The starting design was a 64-residue minibinder set against a DUF3237 family protein from Pseudomonadota, or possibly one domain of it. Its first two helices lay on the target's strands and a nearby helix, and a long acidic loop ran along the neighbouring surface. All structures and effects on binding described here were computed, not measured.

Target: MNDVGVFRWLVVSAMTCTLWVSSALARAEGWDMEPRDPPGYELVMQLVVTCTEPETMGGSSDKSKDGIRDEIWPIVGGKFVGKGIRGTVVPGGGDFPVVRPDGVVVVDALYRLKTDDGVTIIIHNKGLAYESQPEVEKYRLVPEFIAPQGKYDWLNKHVFVSTLVWPVPESMKVTHKLNENDRLIEVYKVL

Starting binder: MLSPNEIILLGFDEYDEFLEKNGLPDPVSAADPDDPDDLGSLSDPDEWDAFIARFKAYLEEIDQ

Predicted complex (target, then binder):
């Protein structure tokens, strides 16, 4: 279990303090470039995106020589909440991934959000999914938003990254209404 | 330990009912996303916690 918060106090111990100083500053020493403007991040939106079971193409394509395009994930709903924004995922979008020969999955999802006050926002979320450990898949995505001028146009003015977890963790169950094909997507504003 | 926004996300349909039945404005939609300290109409953390506690109680009430 990767609960990093529990280990912070253990790192401060006399032995780990020596290793911490050596590791943090030694990595800076073994890495002789000094960052001048390192980016930060801020969580700004969480989404639960509901997919159906995948549709399959049923075979290879001569247009997919760079990878396999077999499973398509229709998006049929969902919800999102963020700071100053909430709403629903509009049905009709989808994820059209490519499985590269090296096993990396290129995520390519295009869909719409509808805010609670009726504004439509386009989201195109692309990136990579890969096995970070045996049987542990990790998603690192770069969502691009298109929002109309007004309350939500801050979505047009920043660089975002996102994560995706599937299935949604049981610890997030509030009303027992999660579906097995729900994805938890967290959007971070790069600072 | 779910954040307030996570609770609203996961109880989304019930949240609109909760606001309407209690005649409450939606504090989530009022916050300025460019101000990390702005909690909308409920910028007092104690008022925010109380609001979320009321919503949790509502969810428990409708969940048999």
């Amino acid at each position: 279990m990767n609960d990093v918060g529990v280990f912070r106090w253990l790192v401060v111990s006399a032995m780990t303090c020596t290793l911490w100083v050596s590791s943090a500053l030694a990595r800076a020493e073994g890495w002789d470039m000094e960052p001048r403007d390192p980016p930060g991040y801020e969580l700004v939106m969480q989404l639960v995106v509901t997919c159906t079971e995948p549709e399959t193409m049923g075979g290879s394509s001569d247009k997919s020589k760079d990878g396999i395009r077999d499973e398509i994930w229709p998006i049929v709903g969902g919800k999102f909440v963020g700071k100053g924004i909430r709403g629903t995922v509009v049905p009709g979008g989808g994820d059209f991934p490519v499985v590269r020969p090296d096993g990396v999955v290129v995520v390519d999802a295009l869909y719409r959000l509808k805010t609670d006050d009726g504004v439509t926002i386009i989201i195109h979320n692309k990136g990579l999914a890969y096995e970070s450990q045996p049987e542990v898949e990790k998603y690192r995505l770069v969502p691009e938003f298109i929002a109309p001028q007004g309350k939500y146009d801050w979505l047009n003015k920043h660089v975002f990254v996102s994560t995706l977890v599937w299935p949604v963790p049981e610890s997030m169950k509030v009303t027992h209404k999660l579906n097995e094909n729900d994805r938890l997507i967290e959007v971070y504003k790069v600072l | 330990m779910l954040s307030p926004n996570e609770i609203i996300l996961l109880g989304f349909d019930e949240y609109d009912e909760f606001l309407e039945k209690n005649g409450l404005p939606d504090p989530v939609s009022a916050a300025d996303p460019d101000d990390p300290d702005d909690l909308g109409s409920l910028s007092d953390p104690d008022e925010w916690d109380a609001f979320i506690a009321r919503f949790k109680a509502y969810l428990e009430e409708i969940d048999q």

Binder Leu9 and Phe12 sat on either side of target Val81, while the binder's loop passed target Lys83 and Trp154. Below, mutated residues belong to the binder and the partners they touch to the target.

## Step 1: N5Q+S29T+P36E

Asn5 rested on target Val81, Ser29 hydrogen-bonded to Asp116 and Lys151, and Pro36 made a backbone hydrogen bond to Lys83. The mutations were predicted to destabilize the complex. The variant could not be placed reliably, so no single cause emerged, though losing proline may have loosened the loop.

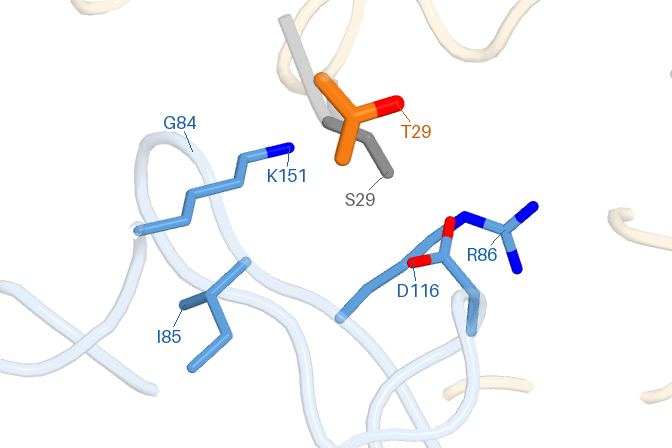
S29T overlaid on the earlier pose near target Asp116 and Lys151, with the old side chain gray, the new one orange and target residues blue. Each close-up shows one of several predicted models, with close polar atoms joined by dashes; some don't hold up in repeat predictions, and the text doesn't count them.

## Step 2: L9Q+S29N+D32Q

Leu9 nestled among target Gln46, Val48, Phe80 and Val81, Ser29 bonded to Asp116 and Lys151, and Asp32 grazed Lys83. Predicted affinity was lower, and the binding mode uncertain. A polar amide in Leu9's largely greasy site is a plausible culprit, though it was not isolated.

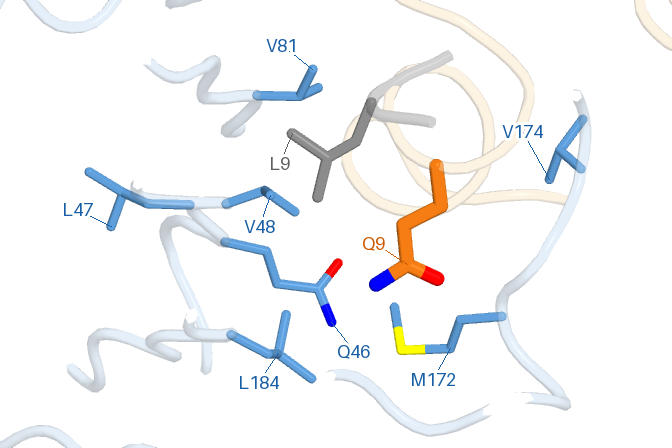
L9Q superimposed on the earlier pose, with target Gln46, Val48 and Val81.

## Step 3: G11N

Gly11, between the first two helices, only brushed target Thr175. This mutation was predicted to stabilize the complex, and it was carried forward. Asn11 lightly touched Thr175 and Lys177, while binder Leu10 traded Val174 for Leu178. Such faint contacts explain little; asparagine may have steadied the turn.

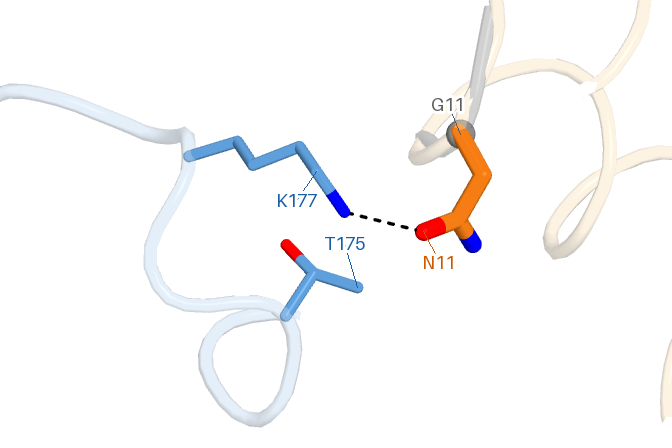
G11N beside target Thr175 and Lys177.

## Step 4: S29M+D35E+K56Q

Ser29 hydrogen-bonded to target Asp116, Asp35 bonded through the backbone to Lys83, and Lys56 had no lasting partner. Predicted affinity was much higher, making this the running best. Met29 gave up the Asp116 bond but lay against Ile85, Arg86 and Asp117, keeping a backbone bond to Lys151. Glu35 retained its bond, Gln56 stayed clear, and binder Asn5 gained hydrogen bonds to Gln46 and Val81. Methionine's added packing probably helped, but the credit belongs to the set.

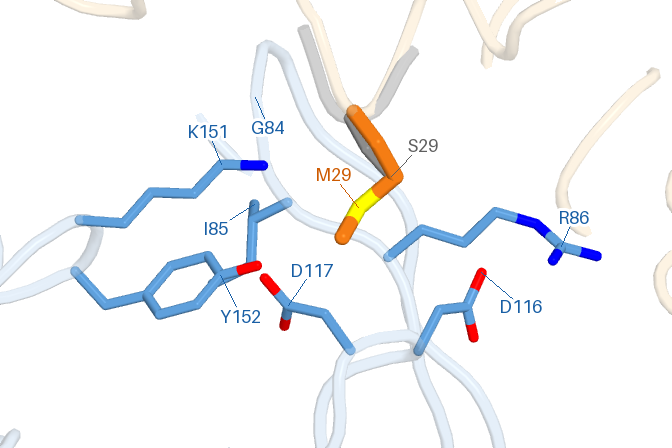
S29M among target Ile85, Arg86, Asp117 and Lys151.

## Step 5: E6K

Glu6 hydrogen-bonded to target Gln46 and sat near the like-charged Glu186. Lysine was predicted to destabilize the complex severely, and no trustworthy pose was found. Reversing the charge looks attractive beside Glu186, but lysine cannot accept a hydrogen bond from Gln46, which may have mattered more.

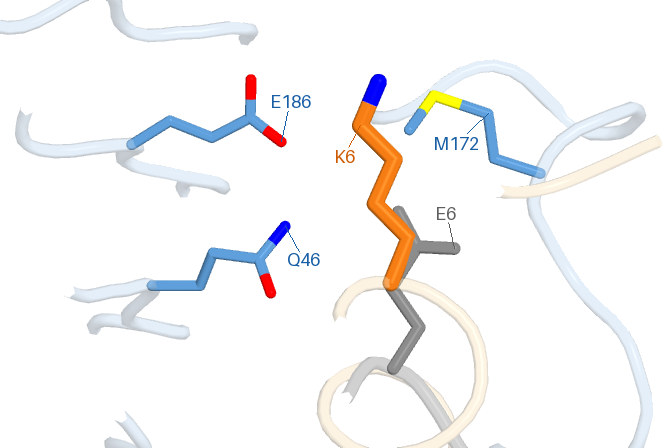
E6K near target Gln46, Met172 and Glu186.

## Step 6: L10A

Leu10 leaned on target Met172 and His176, with a backbone bond to the latter. Predicted affinity fell sharply. Ala10 scarcely reached Met172 and Thr175, suggesting that a methyl group was too small to cover this patch.

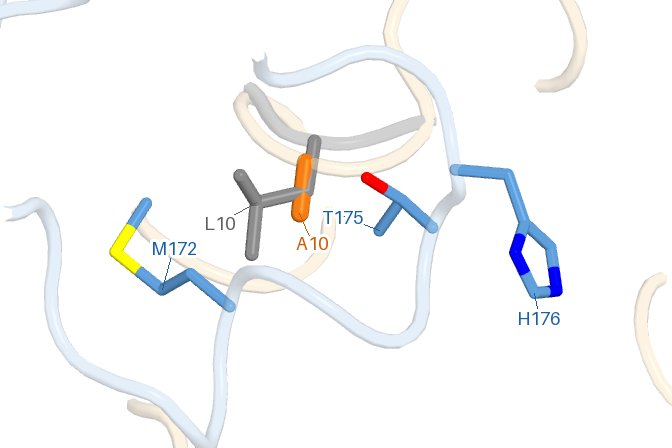
L10A facing target Met172, Thr175 and His176.

## Step 7: L10A+A30S+D34E

Leu10 again started on target Met172 and His176, Ala30 had no regular contact, and Asp34 formed a salt bridge with Lys189. The combination was predicted to destabilize the complex, though less than L10A alone. Ala10 touched only Met172, Ser30 stayed free, and Glu34 reached Trp154 and hydrogen-bonded to His158. Those new contacts may have partly offset the missing leucine.

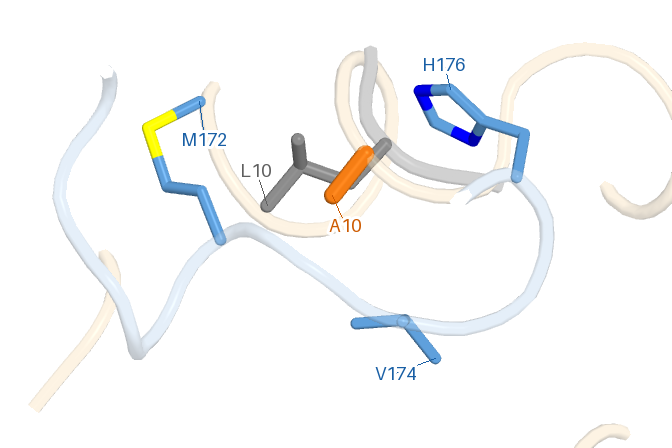
L10A with target Met172, Val174 and His176.

## Step 8: E6F+L10W+V28T

Glu6 bonded to target Gln46, Leu10 covered Met172 and His176, and Val28 paired backbone to backbone with Gly84. Predicted affinity was far lower, with the binder's placement unresolved. Phenylalanine cannot keep the Gln46 bond, and two bulky rings on one helix face may have crowded the interface.

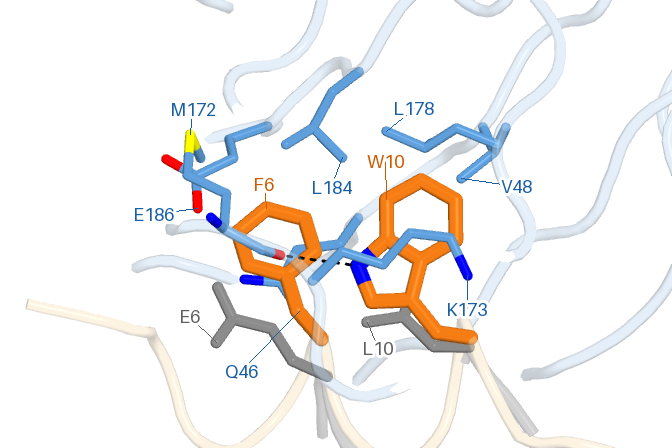
L10W and E6F near target Gln46, Val48, Met172 and Leu178.

## Step 9: N5Q+L9A+F12M

Asn5 bonded to target Gln46 and Val81, Leu9 filled the site by Val48 and Phe80, and Phe12 spread over Lys79, Val81 and Arg86 through Thr88. The set was predicted to destabilize the complex greatly. No dependable pose remained, possibly because so much central hydrophobic surface was removed at once.

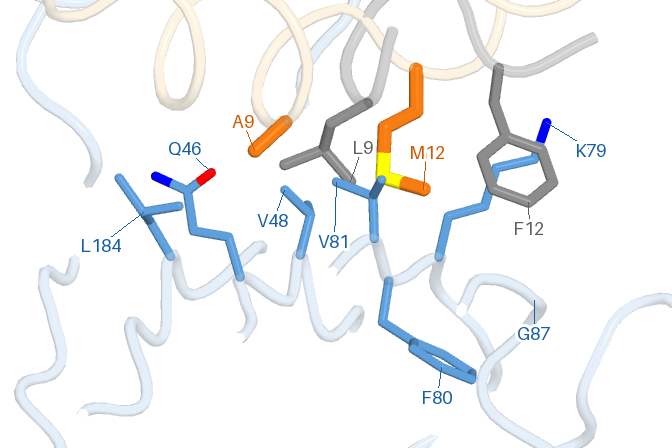
F12M and L9A against target Val48, Lys79, Phe80 and Val81.

## Step 10: D13W+V28Y+D38Q

Asp13 skimmed target Arg86, while Val28 and Asp38 made backbone bonds to Gly84 and Lys83, respectively. Predicted affinity dropped steeply. Trp13 found no steady partner, Tyr28 lay on Val81 and Arg86 without the Gly84 bond, and Gln38 lost its bond too. Binder Met29 also left Ile85, so the added bulk may have pushed the loop out of position.

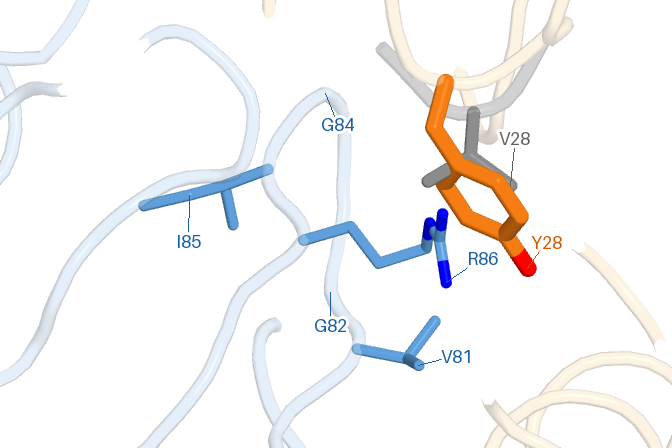
V28Y beside target Val81, Gly84 and Arg86.

## Step 11: E6D

Glu6 reached target Gln46 with a hydrogen bond. Shortening it was predicted to destabilize the complex. Asp6 kept the charge but only grazed Gln46 and Met172, which suggests that reach matters here and charge alone is insufficient.

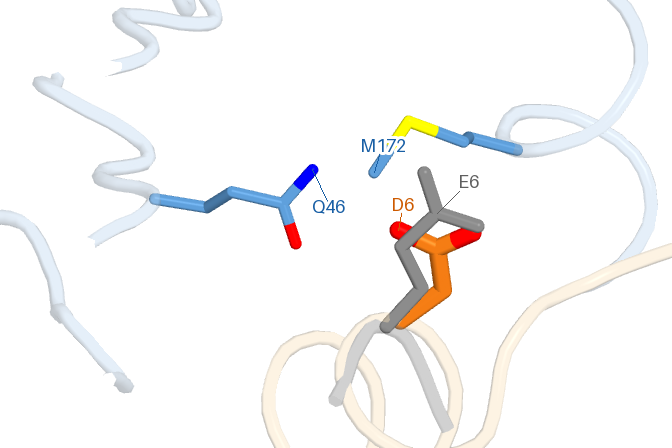
E6D near target Gln46 and Met172.

## Step 12: L10E+D32E+D38V

Leu10 sat on target Met172 and His176, Asp32 brushed Lys83, and Asp38 had a backbone bond to that lysine. Predicted affinity was much lower. Glu10 kept only Met172, Glu32 lost touch and Val38 barely met Lys83. Binder Pro36 and Asp34 also lost their links to Lys83 and Lys189. Both a charge on a hydrophobic patch and a loosened loop could have contributed.

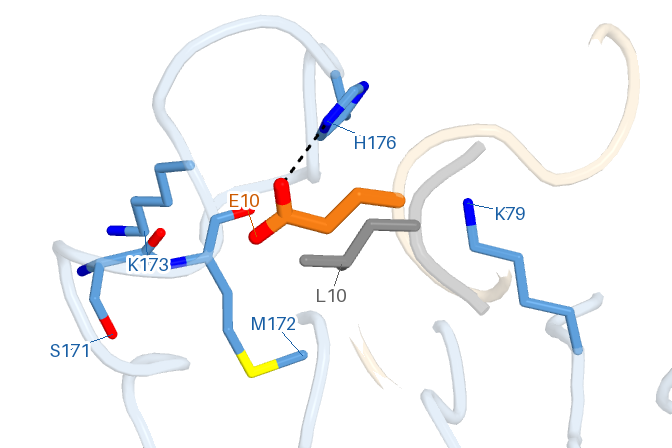
L10E with target Met172, Lys173 and His176.

## Step 13: L10W

Leu10, which rested on target Met172 and His176, was this time enlarged on its own. Tryptophan was predicted to destabilize the complex. It reached Val48, His176, Leu178 and Leu184, but lost the Met172 packing and the His176 backbone bond. With alanine also unfavorable, fit seems to count for more than size.

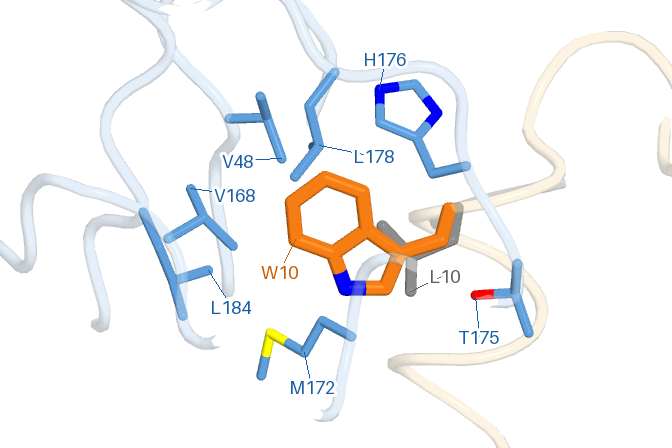
L10W among target Val48, His176, Leu178 and Leu184.

## Step 14: I8K+F12L+D38Q

Ile8 and Phe12 both touched target Val81, Phe12 also covered Arg86 through Thr88, and Asp38 bonded to Lys83. Predicted affinity was far lower, and the docking was unreliable. Leucine may be a poor substitute for a flat ring over Gly87, and lysine a poor neighbour for Val81, but the effects could not be separated.

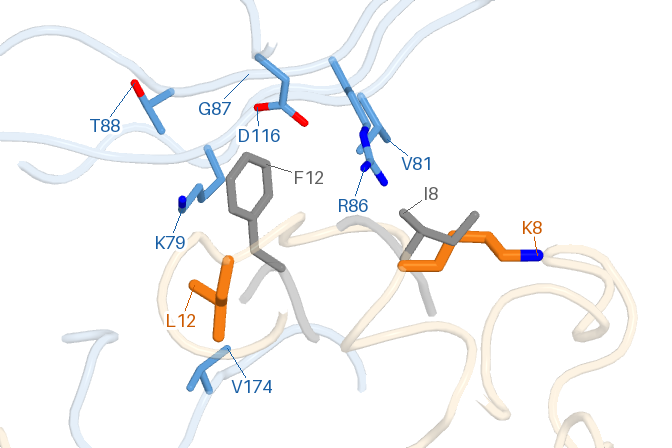
F12L and I8K near target Val81, Arg86, Gly87 and Thr88.

## Step 15: M29E+D32L+E35L

Met29 lay against target Ile85, Arg86 and Asp117, Asp32 grazed Lys83, and Glu35 made a backbone bond to Lys83. These mutations were predicted to destabilize the complex strongly, leaving the pose in doubt. Glu29 might be repelled by Asp116 and Asp117, and the leucines removed negative charge near Lys83.

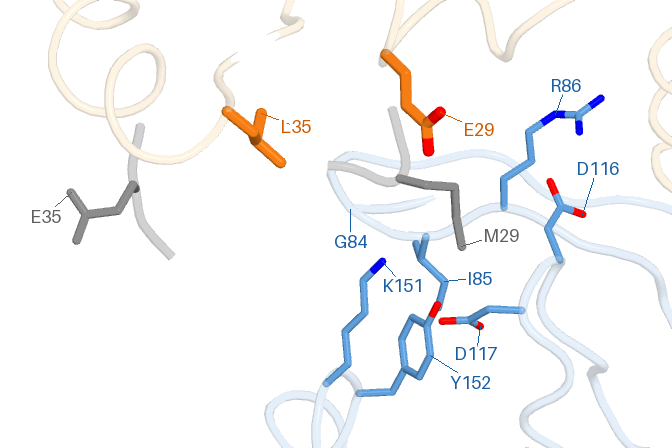
M29E and E35L overlaid on the earlier pose, with target Ile85, Asp116 and Asp117.

## Step 16: L9D+V28Y+P33R

Leu9 occupied the site by target Val48 and Val81, Val28 bonded to Gly84, and Pro33 rested on Trp154. Predicted affinity fell a long way, and no convincing arrangement emerged. Burying a carboxylate at position 9 would probably be costly, although either loop mutation could share the blame.

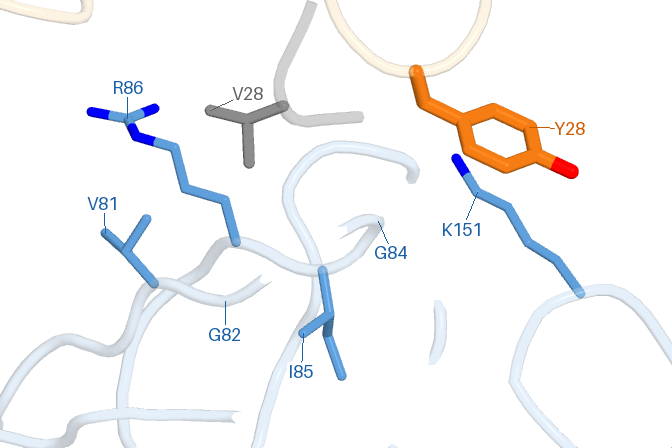
V28Y placed on the earlier pose beside target Val81, Gly84 and Arg86.

## Step 17: D34E+D44S+D49A

Asp34 formed a salt bridge with target Lys189, while Asp44 and Asp49 had no persistent contacts. The set was predicted to stabilize the complex and became the running best. Glu34 kept the salt bridge, packed against Trp154 and His158, and hydrogen-bonded to His158; Ser44 and Ala49 stayed off the interface. Glutamate's longer reach is the likeliest explanation, consistent with step 7, though it was never tested alone.

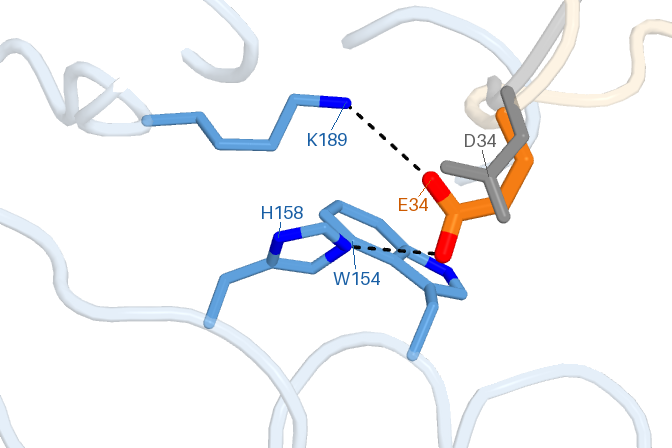
D34E with target Trp154, His158 and Lys189.

## Step 18: N5Q+F12R+D26K

Asn5 bonded to target Gln46 and Val81, Phe12 lay between Lys79 and Arg86, and Asp26 sat near the like-charged Asp116. Predicted affinity was much lower, with no well-defined pose. Arginine between two positive side chains may have outweighed any relief from reversing the charge at position 26.

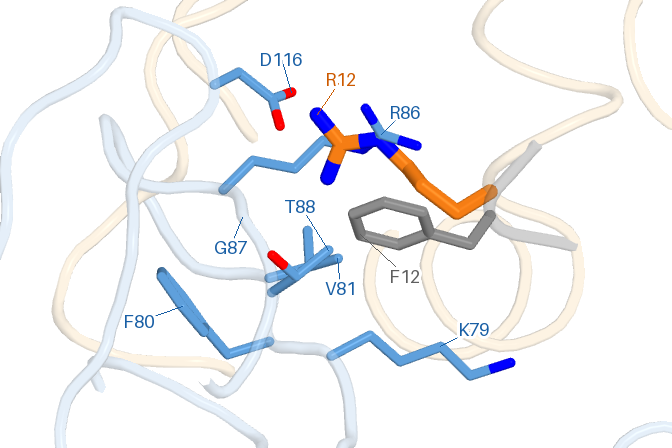
F12R superimposed on the earlier pose, with target Lys79, Val81 and Arg86.

## The final design

The best design overall came from step 17 and carried G11N+S29M+D34E+D35E+D44S+D49A+K56Q. Its predicted affinity was much higher than that of the start, and its interface was modelled with confidence.

Final binder: MLSPNEIILLNFDEYDEFLEKNGLPDPVMAADPEEPDDLGSLSSPDEWAAFIARFQAYLEEIDQ

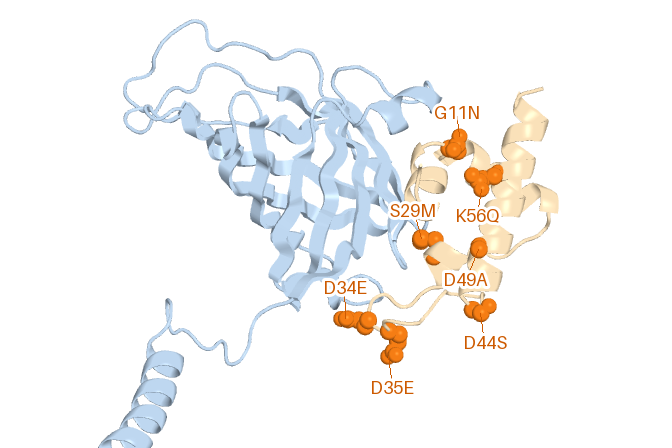
The final complex, with the target pale blue, the binder pale orange and side chains that differ from the start as orange spheres.

## What this target wants

The predictions favor a hydrophobic centre around target Val81, supplied by binder Ile8, Leu9 and an aromatic Phe12, although these positions were only changed in combinations. Single mutations gave firmer evidence for leucine at position 10 against target Met172, glutamate at 6 to reach Gln46, and asparagine over glycine at 11. Binder Asn5 added hydrogen bonds to Gln46 and Val81.

In the binder's loop, the favored designs had methionine at 29 against target Ile85, a long acidic side chain at 34 for His158 and Lys189, and intact backbone bonds to Lys83 and Gly84. The predictions argue against shrinking or enlarging Leu10 and against shortening Glu6 or reversing its charge. More tentatively, they discourage polar or charged residues in the hydrophobic centre and a bulky ring at 28.